Researcher: The target is an ArsR family transcriptional regulator from Thermoprotei, possibly just one domain. Our antibody Fv sits on a site of helices, strands and loops.

Target sequence: MRVLGKVERLRILALLRRRPMYVSEIARMLGMPYPLVHLHLKAMERVGLVESRYEMVTGARPHVRRYYRARDFRIVITPDLIARLAGGEGGEG

Starting design: VH: EVQLVESGGGLVQPGRSLTLSCGASGFTFSDYDMHWVRQAPGKGLEWVSGIVASGKKTGYADSVKGRFIISRDNAKNSLYLHMRSLTAEDTALYYCAKEFGGDSDEDPGFAYWGQGTLVTVSS VL: QSVLTQPPSVSAAPGQKVAISCSGSTSKTGDQIFSWYQQFPGTAPKLLLYDEDLHASGIPDRFSGSKSGTSATLGITGLQTGDEAVYFCSTWDVNEGRWLFGGGTKLTVL

The predicted pose of the binder on its target:
């Protein structure tokens, strides 16, 4: 599963296992640039690892937020998989 | 409403330094990445520098790396660009820009721009 | 090298349509986002489209976007003289961790 070859994506998924979060919230918690978090979420959503929904946030300034959540999935992590991800993938930034 | 107001531009001699400021209002400044984008007279847009919401990570265009320092003061809702070793190629209108991210519009893009502050580097 | 290439100019008559291309890759997997800006003389750029085809607030449906591989296209139908402007594409360079702008395309409405 090449989409999980980025440590940043695993960190995002770990956060989303706790609760749904919006993109800016994830970026703040992980100290990552906003567009990088957006690209990771877009890639993971394309392959069905996460999904999003809109929610109304009420208060002094009512607005709509796009929340992401991790979908239920199971991936078996083996030493061979870890070695392939750490040493064998080309050029993914 | 979101407002970004740049200041600190002016005429400077090559080799000198200048600090630009951007005052932000109408949003929770500390939640968003902020950027400087410049446009030389009659030319296109060039991204200059960006800083994450926390201030802990920065990025620079190759043309300014090592000479420019971006910073922010979240308590003052202010973004700064400290420019050193200025050359004629740095002459441009400098915009402060906010990413479109956050709240109901969680996609990247520069939705809000200031009016720009002009920096002219000339002897 | 991370460069976004746009044609320097395009033109068409009022009521017609035009397409403005933007090409350049910053990702080996095709994980790339594009946004489009309109700029009139003497004004700040205005966000038209983000994430390839999503409209910024107040942008009419005659502005459209698409992406194919490492290229993005801005389409404008029902051209109006008020559409005459410079149009920039932009993307996030995942390899260098920075934003890029294309060189801009001047649209002339004849």
């Amino acid at each position: 599963m090449r989409v999980l070859g980025k440590v940043e994506r695993l960190r995002i998924l770990a956060l989303l296992r706790r609760r749904p979060m919006y993109v800016s919230e994830i970026a703040r918690m992980l100290g990552m640039p906003y567009p990088l978090v957006h690209l990771h979420l877009k890639a993971m959503e394309r392959v069905g690892l996460v999904e999003s929904r809109y929610e109304m946030v009420t208060g002094a300034r009512p607005h709509v937020r796009r929340y992401y959540r991790a979908r239920d999935f199971r991936i078996v992590i083996t030493p061979d998989l870890i070695a392939r991800l750490a040493g064998g993938e080309g050029g993914e930034g | 409403e979101v407002q970004l107001v740049e200041s600190g531009g002016g005429l400077v001699q090559p080799g000198r330094s200048l600090t630009l400021s951007c005052g932000a209002s109408g949003f929770t400044f500390s939640d968003y990445d902020m950027h400087w984008v410049r446009q030389a007279p009659g030319k296109g847009l060039e991204w200059v520098s960006g800083i994450v919401a926390s201030g802990k990570k920065t990025g620079y265009a190759d043309s300014v790396k090592g000479r420019f320092i971006i910073s922010r003061d979240n308590a003052k809702n202010s973004l700064y660009l400290h420019m050193r070793s200025l050359t004629a190629e740095d002459t441009a209108l400098y915009y402060c820009a906010k990413e479109f991210g956050g709240d109901s519009d969680e996609d990247p893009g520069f939705a809000y721009w200031g009016q720009g502050t002009l920096v002219t580097v000339s002897s | 090298q991370s460069v976004l290439t746009q044609p320097p100019s395009v033109s068409a008559a009022p009521g017609q349509k035009v397409a403005i291309s933007c090409s350049g890759s910053t990702s080996k997997t095709g994980d790339q986002i594009f946004s489009w800006y309109q700029q009139f003389p003497g004004t700040a750029p205005k966000l038209l489209l983000y994430d390839e085809d999503l409209h910024a607030s107040g942008i009419p449906d005659r502005f459209s976007g698409s992406k194919s591989g490492t290229s993005a296209t801005l389409g404008i139908t029902g051209l109006q003289t008020g559409d005459e402007a410079v149009y920039f594409c932009s993307t996030w360079d995942v390899n260098e961790g920075r934003w890029l702008f294309g060189g801009g395309t001047k649209l002339t409405v004849l």

Modeller: All structures and binding outcomes here are computed, not measured. Numbering is sequential along each chain; H: and L: mark the antibody's heavy and light chains, and unprefixed residues are the target's. Initially, CDR-H3 lies against Y34 and its neighbours, while acidic antibody residues pair with R9, R28, K42 and R46.

Researcher: Is the H:P108D variant worse at binding than the starting design?

Modeller: Yes, it is predicted to be worse. This CDR-H3 proline packs against Y34 and H38. With aspartate, no reliable pose emerges, so its contacts cannot be read. The starting design remains the parent sequence, the best so far, on which each step builds.

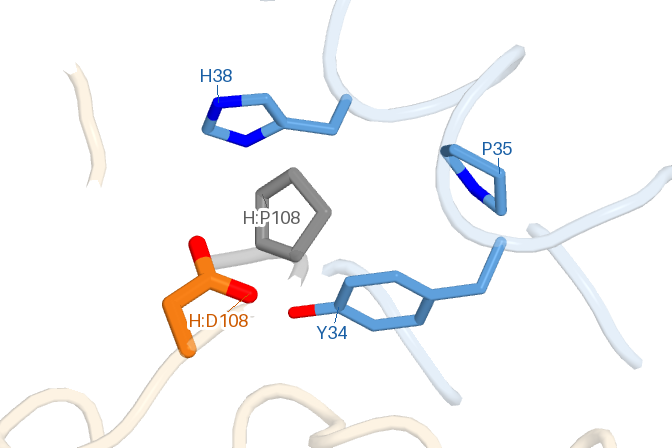
H:P108D laid onto the earlier pose beside Y34, P35 and H38, with the old side chain gray, the new one orange and target residues blue. Only one of the repeated predictions is pictured each time, with dashes for its possible hydrogen bonds; a bond that most other predictions lack is treated as absent in the text.

Researcher: Does H:V52I, in CDR-H2, reduce affinity?

Modeller: No, it raises predicted affinity. Valine rests on P33, and isoleucine, one carbon larger, reaches G31 too, probably covering this target loop more fully. H:K57 trades its P33 contact for a hydrogen bond to the G31 backbone, and H:A53 meets R28. The edit joins the parent sequence.

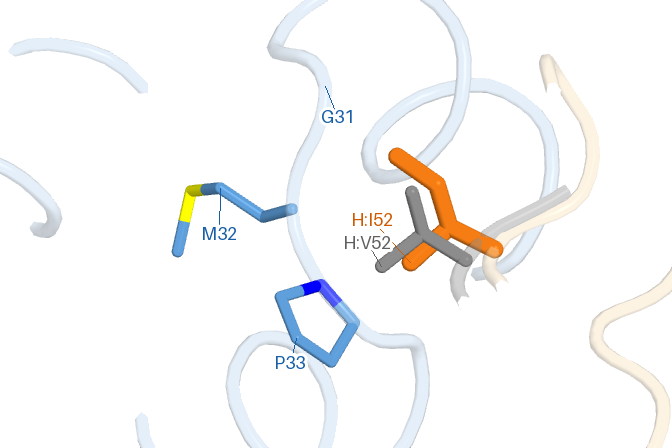
H:V52I with G31, M32 and P33.

Researcher: Which direction does binding move with H:D31G?

Modeller: Downward, in the prediction. This CDR-H1 aspartate lies against R28 and forms a salt bridge with it, whereas glycine only grazes it. Losing the charge pair is the likely cost in this pose. The aspartate stays.

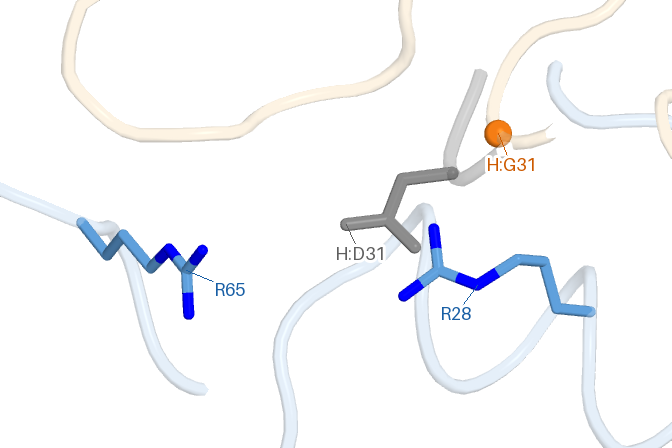
H:D31G with R28 and R65.

Researcher: Evaluate H:P108D on the current parent sequence: better, worse or equivalent?

Modeller: A worse binder, as modelled. Aspartate keeps the packing on Y34 and H38 and adds a hydrogen bond to H38. However, H:A53 leaves R28, and H:E106 loses Y22 and its bond to the S24 backbone. In this loop arrangement, proline's rigidity may help position its neighbours. The edit is dropped.

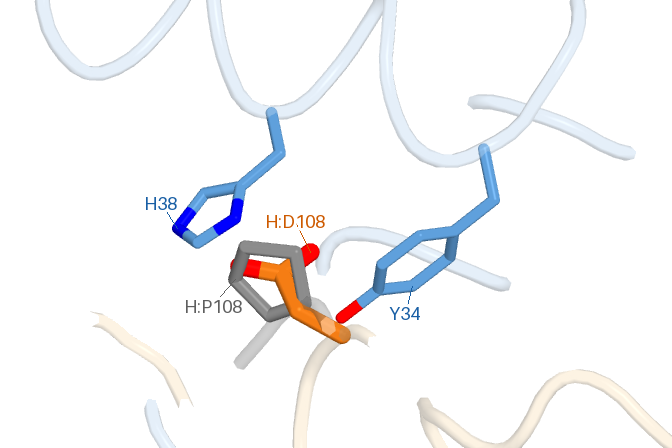
H:P108D with Y34 and H38.

Researcher: If we swap in H:E106A, does the antibody hold on any differently?

Modeller: Yes, it is expected to lose hold. This CDR-H3 glutamate hydrogen-bonds to the V23 and S24 backbone, the S24 side chain and Y34, packs on Y22 and forms a salt bridge with R65. Alanine makes no lasting contact, and H:F100 slips off S24 and Y34. A carboxylate apparently anchors the loop at this polar patch, so glutamate stays.

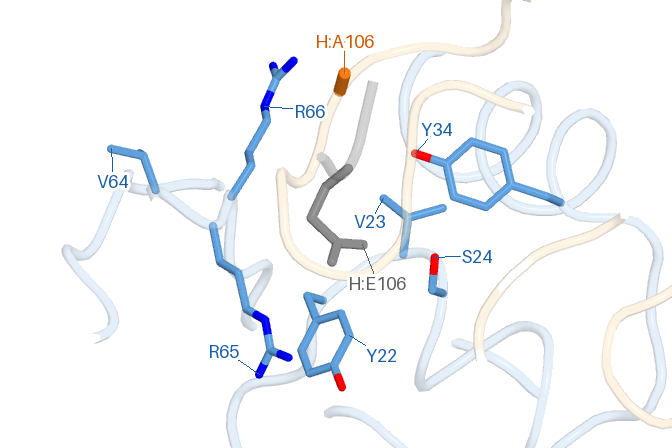
H:E106A with Y22, V23, S24, Y34 and R65.

Researcher: Does H:D107Q together with L:Q32L compromise recognition?

Modeller: No, predicted recognition is about the same. H:D107 bonds to Y34 through its own backbone, which glutamine does equally. In CDR-L1, glutamine only brushes L39 and leucine finds no stable partner. Neither side chain seems important here, and neither edit is kept.

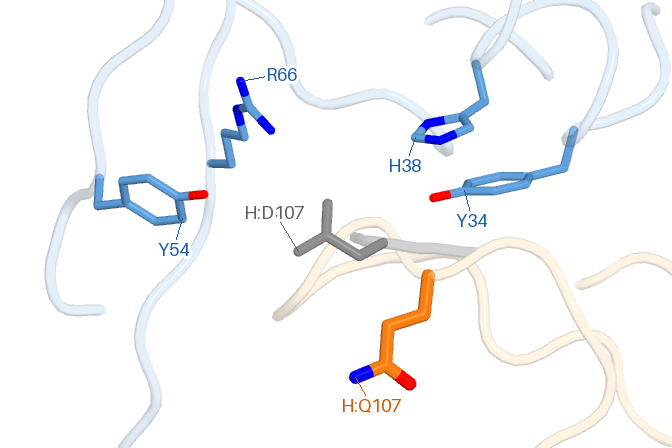
H:D107Q with Y34, H38, Y54 and R66.

Researcher: Is the H:E99M variant worse than the parent sequence?

Modeller: No, it is computed to be equivalent. Glutamate, at the base of CDR-H3, packs against Y34 and P35, while methionine just skims Y34. That packing seems dispensable, but the edit brings no gain and is set aside.

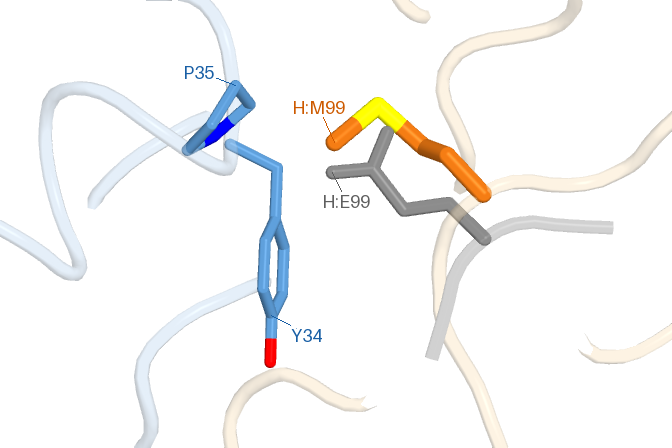
H:E99M with Y34 and P35.

Researcher: Does H:A53V reduce affinity?

Modeller: No, it leaves modelled affinity about as it is. The CDR-H2 alanine rests against R28, which the bulkier valine hardly reaches. H:F100 loses S24 and Y34 while H:D105 gains Y22 and V23, so the changes may cancel. Alanine stays.

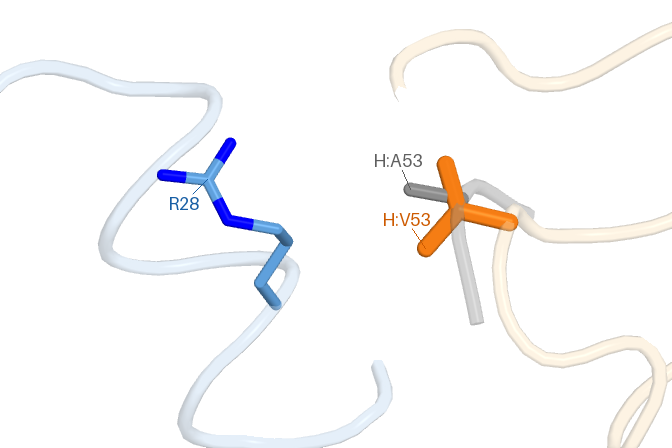
H:A53V with R28.

Researcher: Which direction does binding move with H:G101Y, H:P108D, L:D31E and L:W99Y together?

Modeller: Upward, by the prediction, and the pose shifts. Where glycine had no consistent contact, H:Y101 packs against S24 and Y34. H:D108 leaves the proline's place on Y34 and H38 and only grazes R61. In CDR-L1, the longer L:E31 pairs with R9 instead of R46 and touches A43. In CDR-L3, L:Y99 keeps an aromatic ring on P35.

H:D103 now bonds to the V23 backbone and H:G102 to Y34, while the H:D31 salt bridge to R28 disappears. No single edit can take the credit, but H:P108D, unfavourable alone, is evidently tolerated in this company. All four are carried forward.

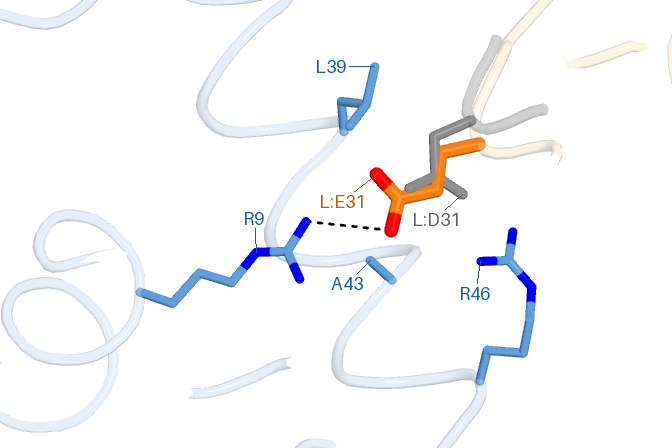
L:D31E with R9, L39, A43 and R46.

Researcher: Evaluate H:E106R: better, worse or equivalent?

Modeller: Equivalent, as predicted. In the shifted pose, glutamate packs against H63 and hydrogen-bonds to it. Arginine keeps the packing, loses the bond and brings its positive charge near R61. Charge reversal is probably tolerated because H:D103 has taken over the V23 and S24 patch. The parent sequence is unchanged.

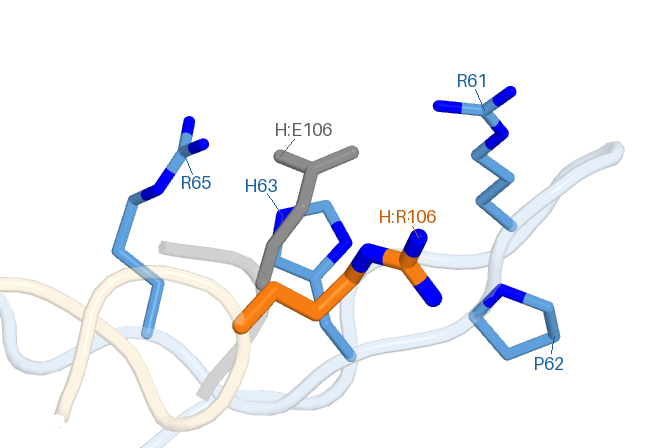
H:E106R with R61, P62, H63 and R65.

Researcher: If we swap in H:D31G, H:K57R, H:F100S and H:D103V, does the hold change?

Modeller: Yes, the modelled hold weakens, and the pose moves. H:D103 packs along Y22, V23 and S24 and hydrogen-bonds to V23, S24 and R66; valine merely rests on R65. H:G31 and H:R57 turn faint contacts into hydrogen bonds, with R28 and G31 respectively, and H:S100 brushes Y34 as phenylalanine did. Losing the aspartate's network is the likeliest cause, though it is not isolated. None is kept.

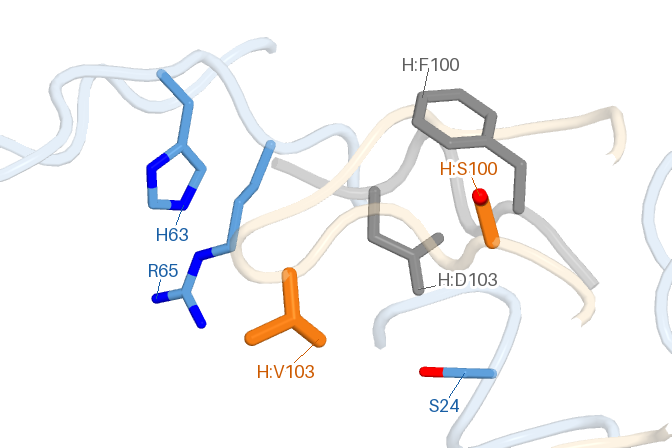
H:D103V and H:F100S with S24, H63 and R65, the old binder laid onto the new pose.

Researcher: Does H:E106R together with H:G109D compromise recognition?

Modeller: No, predicted recognition improves. Arginine again keeps the H63 packing without the hydrogen bond, now near both R61 and R65. Further along CDR-H3, H:D109 lightly touches R65 where glycine had no regular partner, and H:D103 gains a salt bridge to R65. Since H:E106R alone is neutral, H:G109D appears to matter, by itself or with the arginine, perhaps by offsetting the crowded positive charge. Both enter the parent sequence.

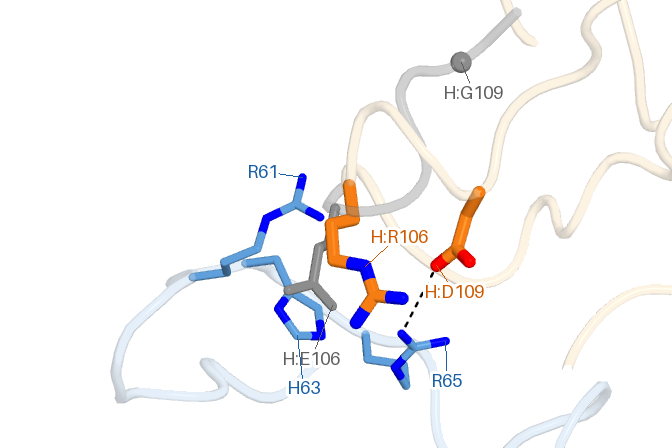
H:E106R and H:G109D with R61, H63 and R65.

Researcher: Is the variant with H:D103G, H:R106I, L:T26Y and L:G30D worse than the parent sequence?

Modeller: Yes, it is predicted to be far worse, with a shifted pose. Of the aspartate's network with Y22, V23, S24, R65 and R66, glycine retains only a bond to S24, made through its backbone. H:I106 scarcely reaches the H63 that arginine packed against, and H:Y101 loses S24. In CDR-L1, position 26 stays out of contact and position 30 still just grazes R46. Suspicion again falls on removing H:D103, without proof. All four are discarded.

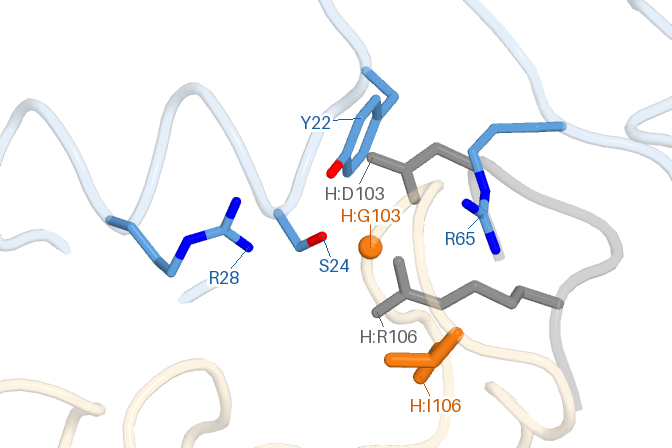
H:D103G and H:R106I with Y22, S24, R28 and R65, the old binder laid onto the new pose.

Researcher: Does H:F110D reduce affinity?

Modeller: No, it raises computed affinity. Neither residue, at the end of CDR-H3, makes sustained contact with the target, so direct contacts don't explain the gain. Elsewhere, L:V94 settles onto L36 and L39, and H:D103 packs on S24 while giving up its V23 packing and R65 salt bridge. The effect may be indirect, through loop shape. The edit is kept.

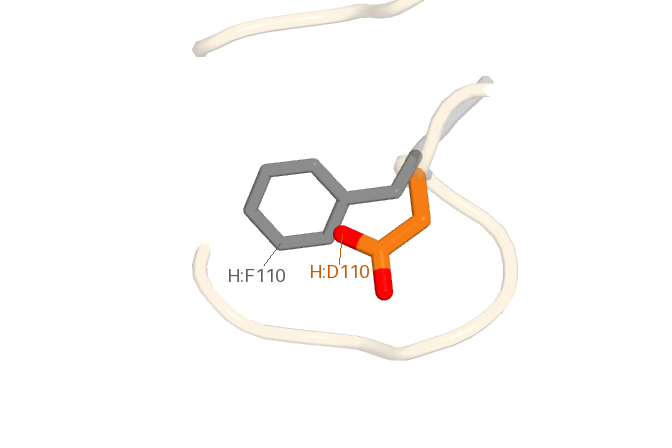
H:F110D, with no target residue close enough to be drawn.

Researcher: Which direction does binding move with H:F100H?

Modeller: Nowhere; predicted binding stays about flat. Both rings only skim Y34, suggesting that this CDR-H3 position contributes little in the present pose, although L:V94 loses L36. Phenylalanine stays.

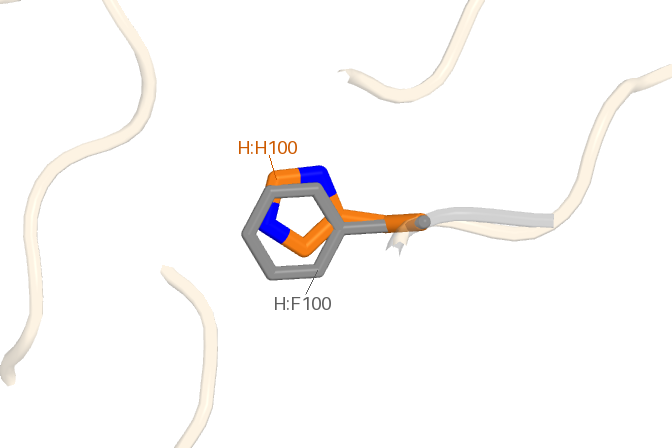
H:F100H, with no target residue near enough to show.

Researcher: Which design is best overall?

Modeller: The one carrying H:V52I, H:G101Y, H:E106R, H:P108D, H:G109D, H:F110D, L:D31E and L:W99Y. It is predicted to bind far better than the start, with a confidently modelled interface.

Final design: VH: EVQLVESGGGLVQPGRSLTLSCGASGFTFSDYDMHWVRQAPGKGLEWVSGIIASGKKTGYADSVKGRFIISRDNAKNSLYLHMRSLTAEDTALYYCAKEFYGDSDRDDDDAYWGQGTLVTVSS VL: QSVLTQPPSVSAAPGQKVAISCSGSTSKTGEQIFSWYQQFPGTAPKLLLYDEDLHASGIPDRFSGSKSGTSATLGITGLQTGDEAVYFCSTWDVNEGRYLFGGGTKLTVL

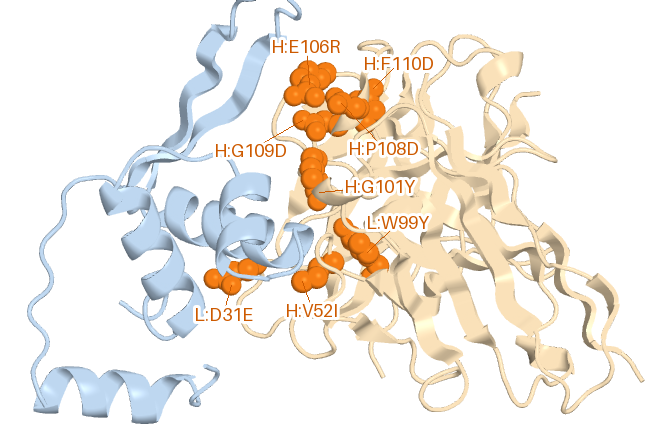
The whole final complex, target pale blue and binder pale orange, with side chains that differ from the start as orange spheres.

Researcher: So what does this target want from a binder?

Modeller: The predictions favour, above all, a carboxylate against V23 and S24, supplied first by H:E106 and later by H:D103. Around it, they favour an aromatic H:Y101 on S24 and Y34, and backbone pairing with the target's strands, H:D103 with R66 and H:D105 with V64. Nonpolar and aromatic side chains cover the neighbouring surface: H:I52 on G31 and P33, L:W92 and L:Y99 on P35, and L:I33 and L:V94 on L39. Acids suit the basic residues, with L:E31 at R9 and L:D51 at R66, though many of these contacts are never tested singly.

The main thing to avoid is replacing the anchoring acid with a small or nonpolar residue. In the early pose, removing the R28 salt bridge or putting aspartate in place of H:P108 is also disfavoured. Those costs appear to depend on the pose, so judge each position by what it currently touches.